Biochemist: Which surface does this 94-residue minibinder cover? Its target is a phosphotransferase system EIIB component type 2/3 domain-containing protein from Schleiferilactobacillus, possibly just one domain of it.

Target: MAAIKRVLIVCGAGVVTSTIAIQRLQEEIDRRGLSRQIALSQGNFQDALADGATYDLVCSTTQMPASMPPMMTALPLVSTVGLDQFYTDFFSTLGFVSPS

Starting binder: SPVMKVVNMLRRILEEVLERIDRLGIGSERELQRVLSQLRAEFAEFYDALEAQFRREGWDVDELRRAWDRTEQEVYDGVRRRVREVRRRRPHHN

Folding the sequences together gives this model.
């Protein structure tokens, strides 16, 4: 079994939006059968600064310093605007193929 | 439509906040102002990012602004109403 990909989800001032984002992303991960290969964690801006380099990907609704691992906007996970493109980029960045 | 997706996002956020208010028994004015302050800060960030996205895509920014202003107010009013309801249902009024 390949190493689990670790993803950090960072939202701005509110905890509610990270809950929405994580729930939606986990549902899509489950739908693709990747639940044993991708682990989601929730954090704040400070967590990303302190431990961001330990993750395979950081998804954030706020701007983050450029010294991080691959970064993606998490806004589509909350707004659903551009959600299909977000999923395409998310799984491609982690090295998974799109489902058919 | 993209505007309706944004409206639905704000309404989903309201639903989640109301559940939290109920679960935690948030009924004081201080707690209410803390919730509202957090929402305002987060909503300002979301709006800026969404406006930029709408401009990039060539979507109607004026429509976004009007729908946002209306729905954002619905969120704040809903939060205030729920906190007031929790306050009234407690054994002792605060």

Structural biologist: It covers a patch of helices and loops rich in valine and threonine. The binder's first two helices lie across target residues from Ala13 to Arg24, Thr61 and Thr62, and the stretch from Leu75 to Val81. All structures and outcomes here come from computation, not experiment.

Biochemist: With the starting binder as the current lead, what does Glu16→Asp/Ala41→Leu do?

Structural biologist: Glu16, in helix 1, lies against target Val16 and Ile20, while Ala41, in helix 2, grazes target Ala13. The mutant underperforms in silico. Leucine settles against Ala13, but the shorter aspartate loses Ile20. Keeping a charge while covering less nonpolar surface may be the cost, though either substitution could be responsible.

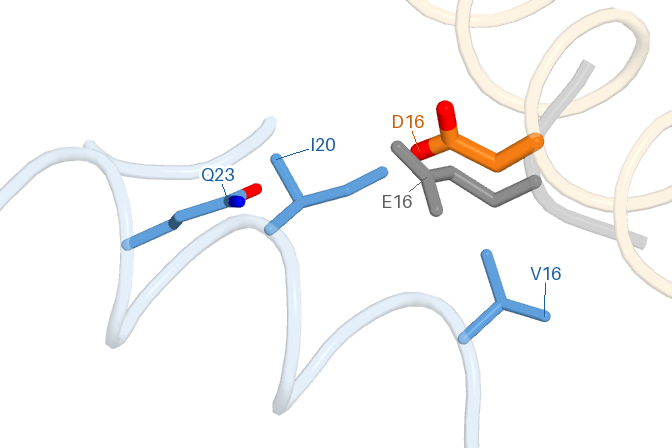
Glu16→Asp beside target Val16, Ile20 and Gln23, with the old side chain gray, the new one orange and target residues blue. In every panel, a dashed line is a polar contact in that particular model; only those that persist from model to model count as bonds in the text.

Biochemist: What about Ile13→Val/Arg20→Lys?

Structural biologist: Both are in helix 1, where Ile13 meets target Thr17 and Arg20 meets target Val15. Predicted binding is far weaker, and the binder has no reliable placement. These conservative substitutions both shorten a side chain, so lost reach is a possible cause.

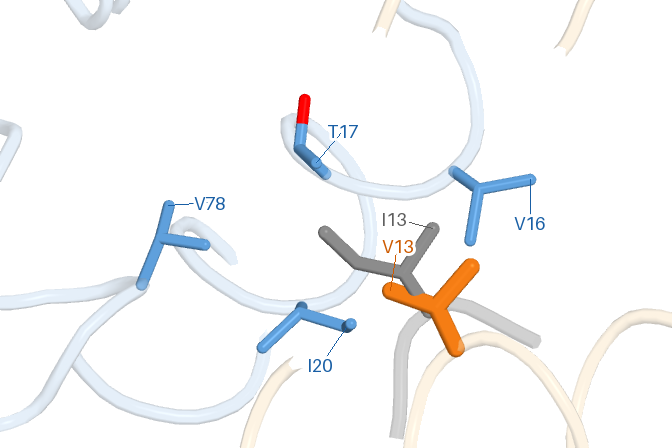
Ile13→Val among target Val16, Thr17, Ile20 and Val78.

Biochemist: And Lys5→Ile?

Structural biologist: Lys5, early in helix 1, rests against target Val81. The mutant comes out far behind in the prediction, with no dependable bound structure. Isoleucine might seem a natural partner for valine, but perhaps its branched shape cannot replace lysine's long, flexible stem.

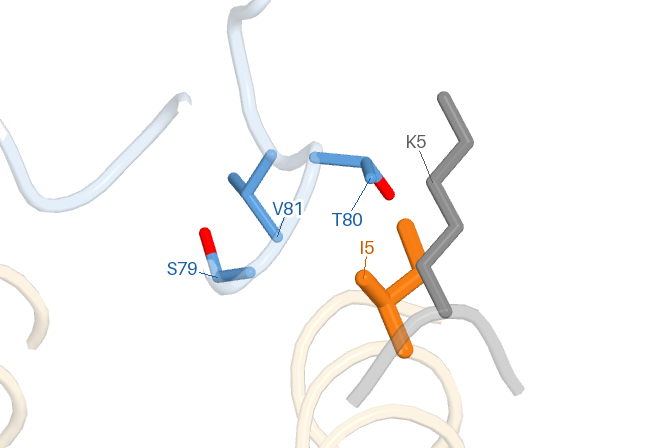
Lys5→Ile near target Ser79, Thr80 and Val81.

Biochemist: How does Ala41→Asp/Asp77→Glu fare?

Structural biologist: Ala41 only brushes target Ala13, and Asp77, in helix 3, has no consistent partner on the target. The prediction is essentially unchanged, so the current lead stays. Neither new side chain holds a contact, suggesting that both lie outside the interface proper.

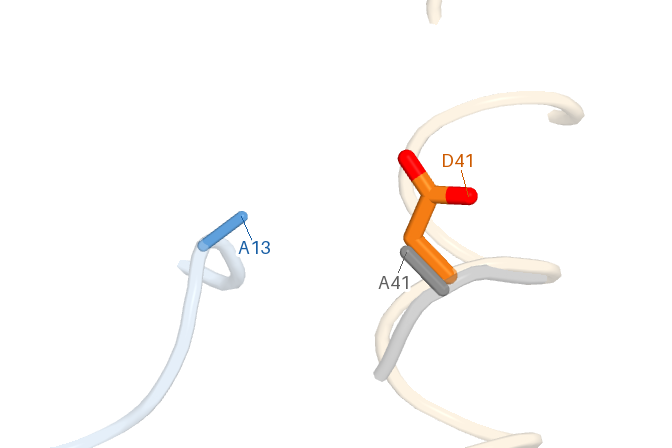
Ala41→Asp with target Ala13.

Biochemist: What happens with Phe46→Ser?

Structural biologist: From helix 2, Phe46 spans target Thr17, Thr61, Leu75 and Val78. The predicted effect is negative, and the binding arrangement becomes uncertain. A small, polar serine probably leaves a hollow where the ring joins several parts of the target.

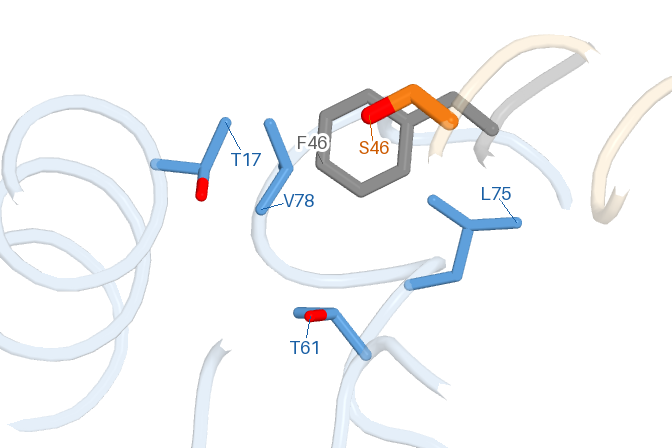
Phe46→Ser among target Thr17, Thr61, Leu75 and Val78.

Biochemist: And Gln38→Lys/Glu42→Ser, on the same helix?

Structural biologist: Gln38 skims target Ala13. Glu42 sits against target Gly14 and Thr17, hydrogen-bonding to the glycine's backbone and to the threonine. This pair underperforms in silico and cannot be placed with confidence. Losing those bonds is a plausible reason, but the lysine may contribute.

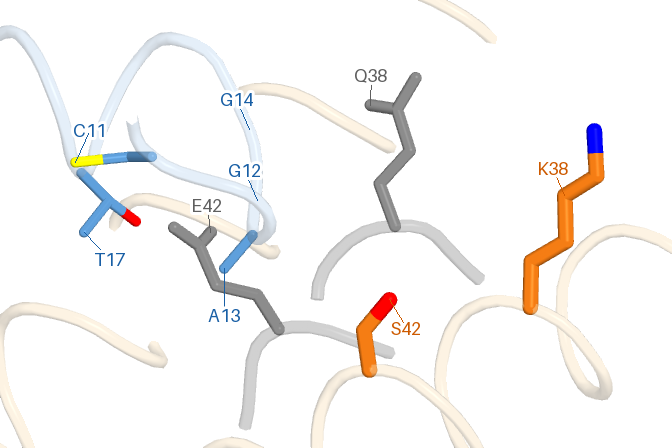
Gln38→Lys/Glu42→Ser beside target Gly12, Ala13, Gly14 and Thr17.

Biochemist: What does Ile13→Met/Ala41→Lys give?

Structural biologist: Ile13 leans on target Thr17, and Ala41 is just within reach of target Ala13. The predicted effect is strongly negative, leaving no trustworthy contacts to inspect. Both mutants that replace Ile13 fare badly, hinting that its shape matters, although each carries a second substitution.

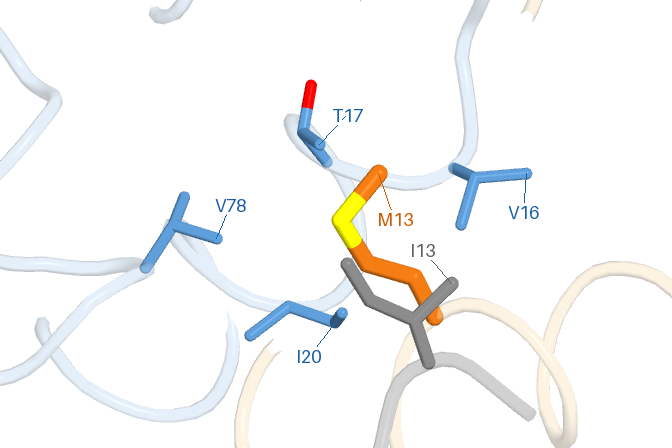
Ile13→Met among target Val16, Thr17, Ile20 and Val78.

Biochemist: How about Ala49→Gln?

Structural biologist: Ala49, in helix 2, makes only glancing contact with target Leu75. The mutant comes out ahead in the prediction and becomes the current lead. Glutamine lies along Leu75 and hydrogen-bonds to the backbone of target Thr61. Its length apparently fills unused space while delivering an amide to a polar partner.

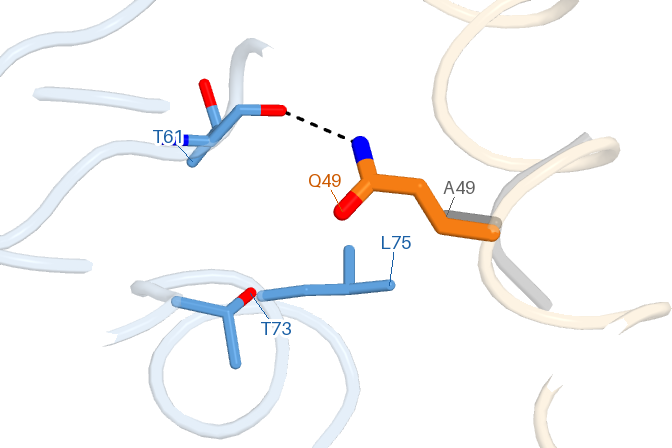
Ala49→Gln with target Thr61, Thr73 and Leu75.

Biochemist: And Pro2→Leu?

Structural biologist: Pro2, at the start of helix 1, grazes target Val81. Predicted binding is weaker. Leucine touches Val81 just as lightly, so the contacts do not explain the result.

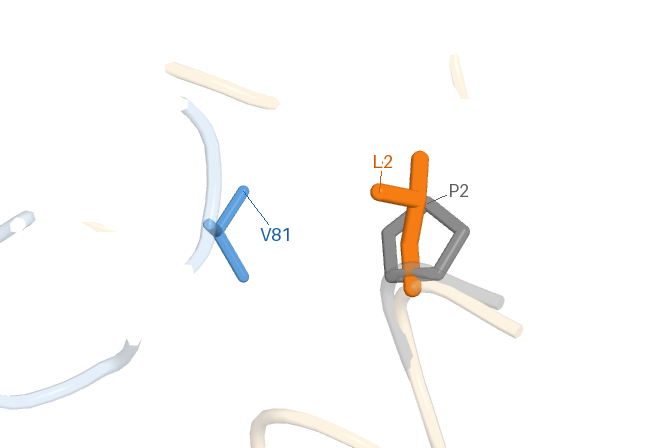
Pro2→Leu near target Val81.

Biochemist: What comes of Lys5→Tyr/Arg12→Val?

Structural biologist: In the current lead, Lys5 touches target Val81 and hydrogen-bonds to the backbone of target Thr80. Arg12, also in helix 1, rests on target Ile20, hydrogen-bonds to target Gln23 and approaches the like charge of target Arg24. The mutant underperforms badly in silico, with no well-defined placement. Any relief from repulsion seems outweighed by lost contacts or poor fit. The earlier isoleucine result makes position 5 a suspect, without clearing the valine.

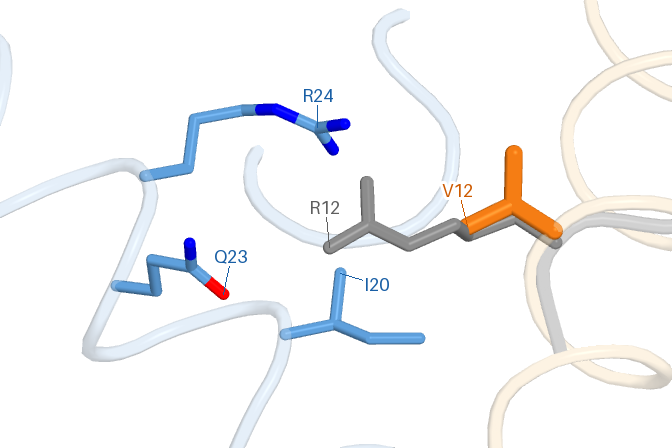
Arg12→Val, with the mutant laid onto the earlier design's pose, beside target Ile20, Gln23 and Arg24.

Biochemist: What about Glu16→Gly?

Structural biologist: The glutamate covers target Val16 and Ile20. This mutant outperforms the current lead in silico and replaces it, keeping Gln49. Glycine scarcely reaches Val16. Elsewhere, binder Gln38 gains contact with target Ala13, and binder Phe46 loses target Val78. Since glycine usually destabilizes a helix, the benefit may come from removing an acid beside nonpolar residues, or from a small shift in how the binder sits.

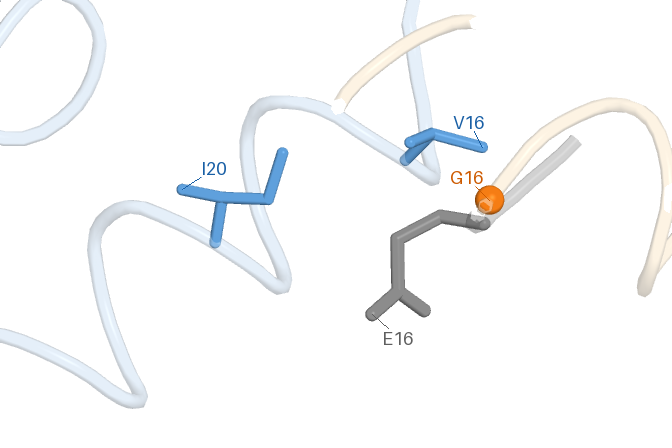
Glu16→Gly beside target Val16 and Ile20.

Biochemist: And Glu42→Asn?

Structural biologist: Glu42 now lies against target Thr17 and hydrogen-bonds to it. The mutant comes out behind in the prediction. Asparagine loses that bond and merely skims target Ala13, Gly14 and Thr17. Like serine, it may lack the reach or the carboxylate that suits this spot.

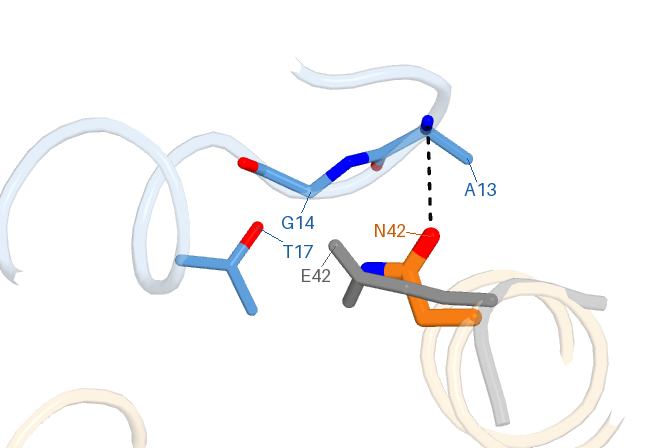
Glu42→Asn near target Ala13, Gly14 and Thr17.

Biochemist: How does Arg12→Glu/Val17→Thr do?

Structural biologist: Arg12 still rests on target Ile20, close to target Arg24, and Val17, further along helix 1, contacts target Val16. Predicted binding is stronger, and both substitutions join the current lead. Glu12 keeps the Ile20 contact and forms a salt bridge with Arg24, while the binder's Thr17 only brushes Val16. Turning repulsion into attraction is the likeliest explanation, though neither substitution appears alone.

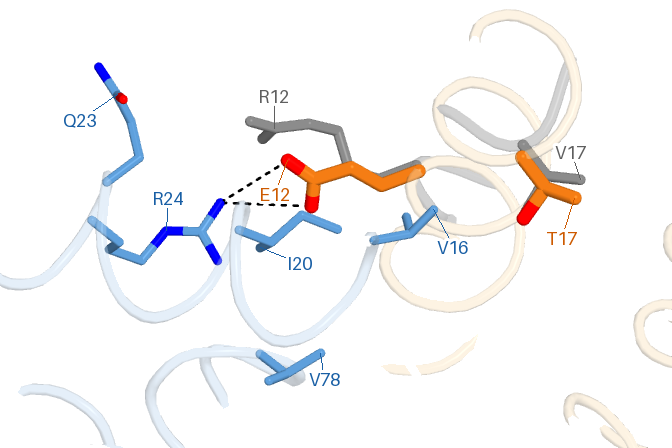
Arg12→Glu/Val17→Thr with target Val16, Ile20, Gln23, Arg24 and Val78.

Biochemist: What does Met9→Leu do?

Structural biologist: Met9 extends from helix 1 to target Val78 and Ser79. The predicted effect is sharply negative, and no reliable complex emerges. Leucine is also hydrophobic, so this site probably depends on methionine's slender, unbranched shape.

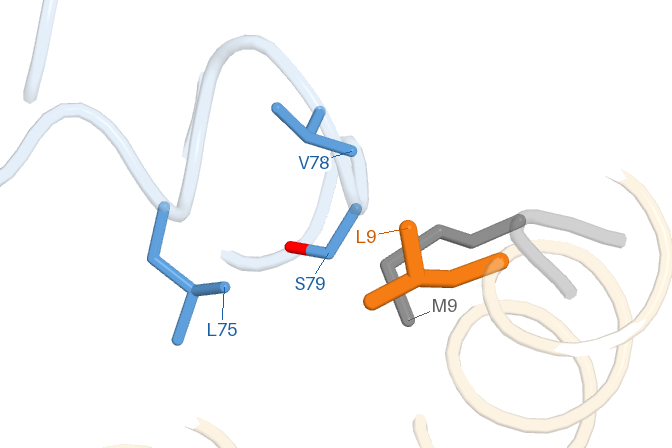
Met9→Leu beside target Leu75, Val78 and Ser79.

Biochemist: And Leu50→Val/Gln53→Met?

Structural biologist: Late in helix 2, Leu50 meets target Leu75 and Gln53 meets target Val81. The pair falls far behind in the prediction. Methionine keeps the Val81 contact, but valine hardly reaches Leu75. Binder Glu45 gains a hydrogen bond to target Thr62, while binder Gln38 loses target Ala13. Looser packing at Leu75 may be the main cost, though the two substitutions cannot be separated.

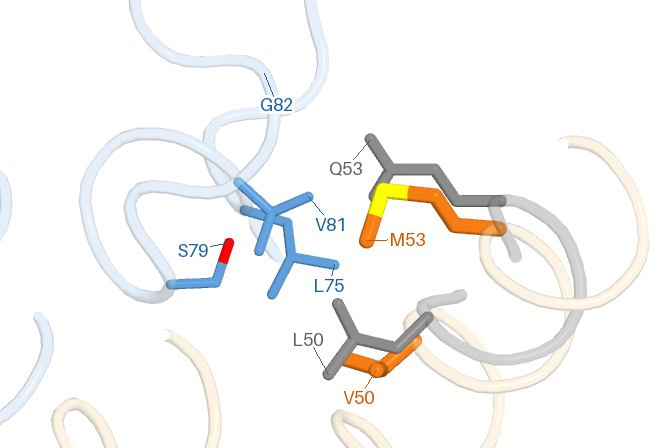
Leu50→Val/Gln53→Met near target Leu75, Ser79, Val81 and Gly82.

Biochemist: What happens with Gly16→Arg?

Structural biologist: Gly16 has just a faint contact with target Val16. The mutant comes out about level in the prediction, so glycine stays. Arginine covers target Val16 and Ile20 and hydrogen-bonds to target Gln23, yet gains nothing overall. That fits the idea that shedding the acid matters more here than being small.

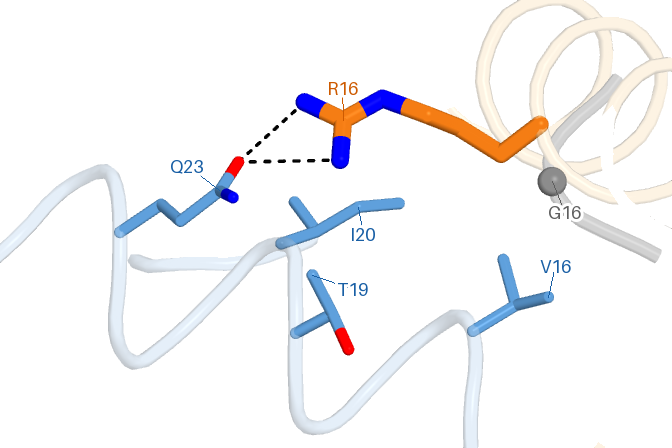
Gly16→Arg with target Val16, Thr19, Ile20 and Gln23.

Biochemist: How about Leu50→His?

Structural biologist: Leu50 makes a hydrophobic contact with target Leu75. Predicted binding is much weaker, and the binder's position is unresolved. A flat, polar ring probably suits that surface poorly, and this time position 50 is the only change.

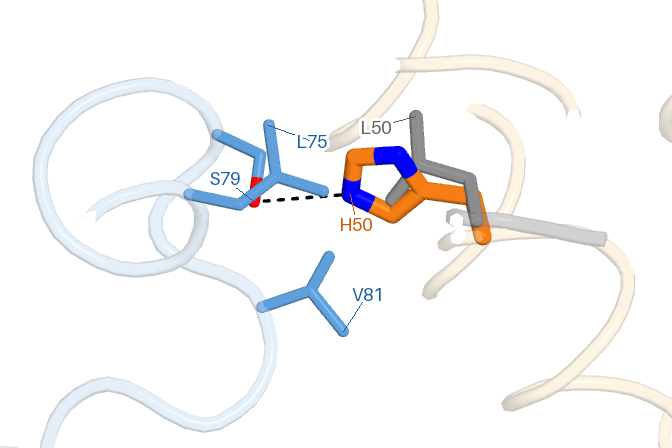
Leu50→His near target Leu75, Ser79 and Val81.

Biochemist: And Gly16→Arg/Gln49→Gly?

Structural biologist: Gly16 grazes target Val16, while Gln49 lies on target Leu75 and now hydrogen-bonds to target Thr73 as well as the Thr61 backbone. The mutant underperforms in silico. Arginine makes the same contacts as before, and binder Phe46 regains target Val78, but Gly49 loses both bonds and most of the Leu75 contact. Because arginine alone is neutral, replacing the glutamine is the likely cause.

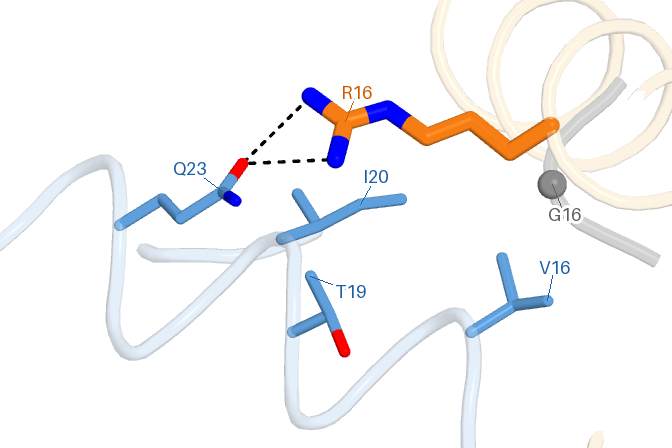
Gly16→Arg beside target Val16, Thr19, Ile20 and Gln23.

Biochemist: Which design ranks highest overall?

Structural biologist: The one carrying Arg12→Glu/Glu16→Gly/Val17→Thr/Ala49→Gln. It comes out far ahead of the starting binder in the prediction, with a confidently modelled interface.

Its sequence: SPVMKVVNMLREILEGTLERIDRLGIGSERELQRVLSQLRAEFAEFYDQLEAQFRREGWDVDELRRAWDRTEQEVYDGVRRRVREVRRRRPHHN

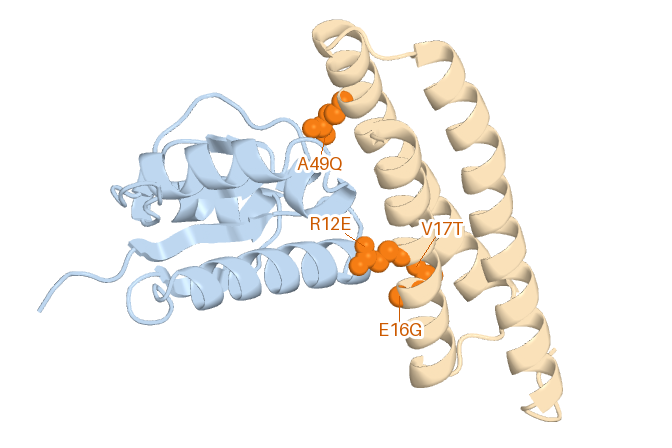
The whole final complex, with the target pale blue, the binder pale orange and side chains that differ from the start as orange spheres.

Biochemist: So what does this target want from a binder?

Structural biologist: The predictions favor a closely fitted hydrophobic center: binder Met9 against target Val78 and Ser79, binder Phe46 across target Thr17, Thr61 and Leu75, binder Leu50 on Leu75, and probably binder Ile13 on Thr17. At one edge, binder Lys5, Gln53 and Trp59 gather around target Val81.

Around that center, they favor polar side chains long enough to reach a partner: glutamate at 42 for target Thr17, glutamine at 49 for target Thr73 and the Thr61 backbone, and probably glutamate at 12 for target Arg24. Binder position 16 accepts glycine or arginine but appears better without an acid.

They argue against shortening the binder's side chains at 42, 46 and 49, putting histidine at 50, or swapping Pro2 for leucine. Hydrophobicity alone is not enough either: branched replacements for Lys5 and Met9 both give far weaker predicted binding, so those positions seem best kept long and flexible.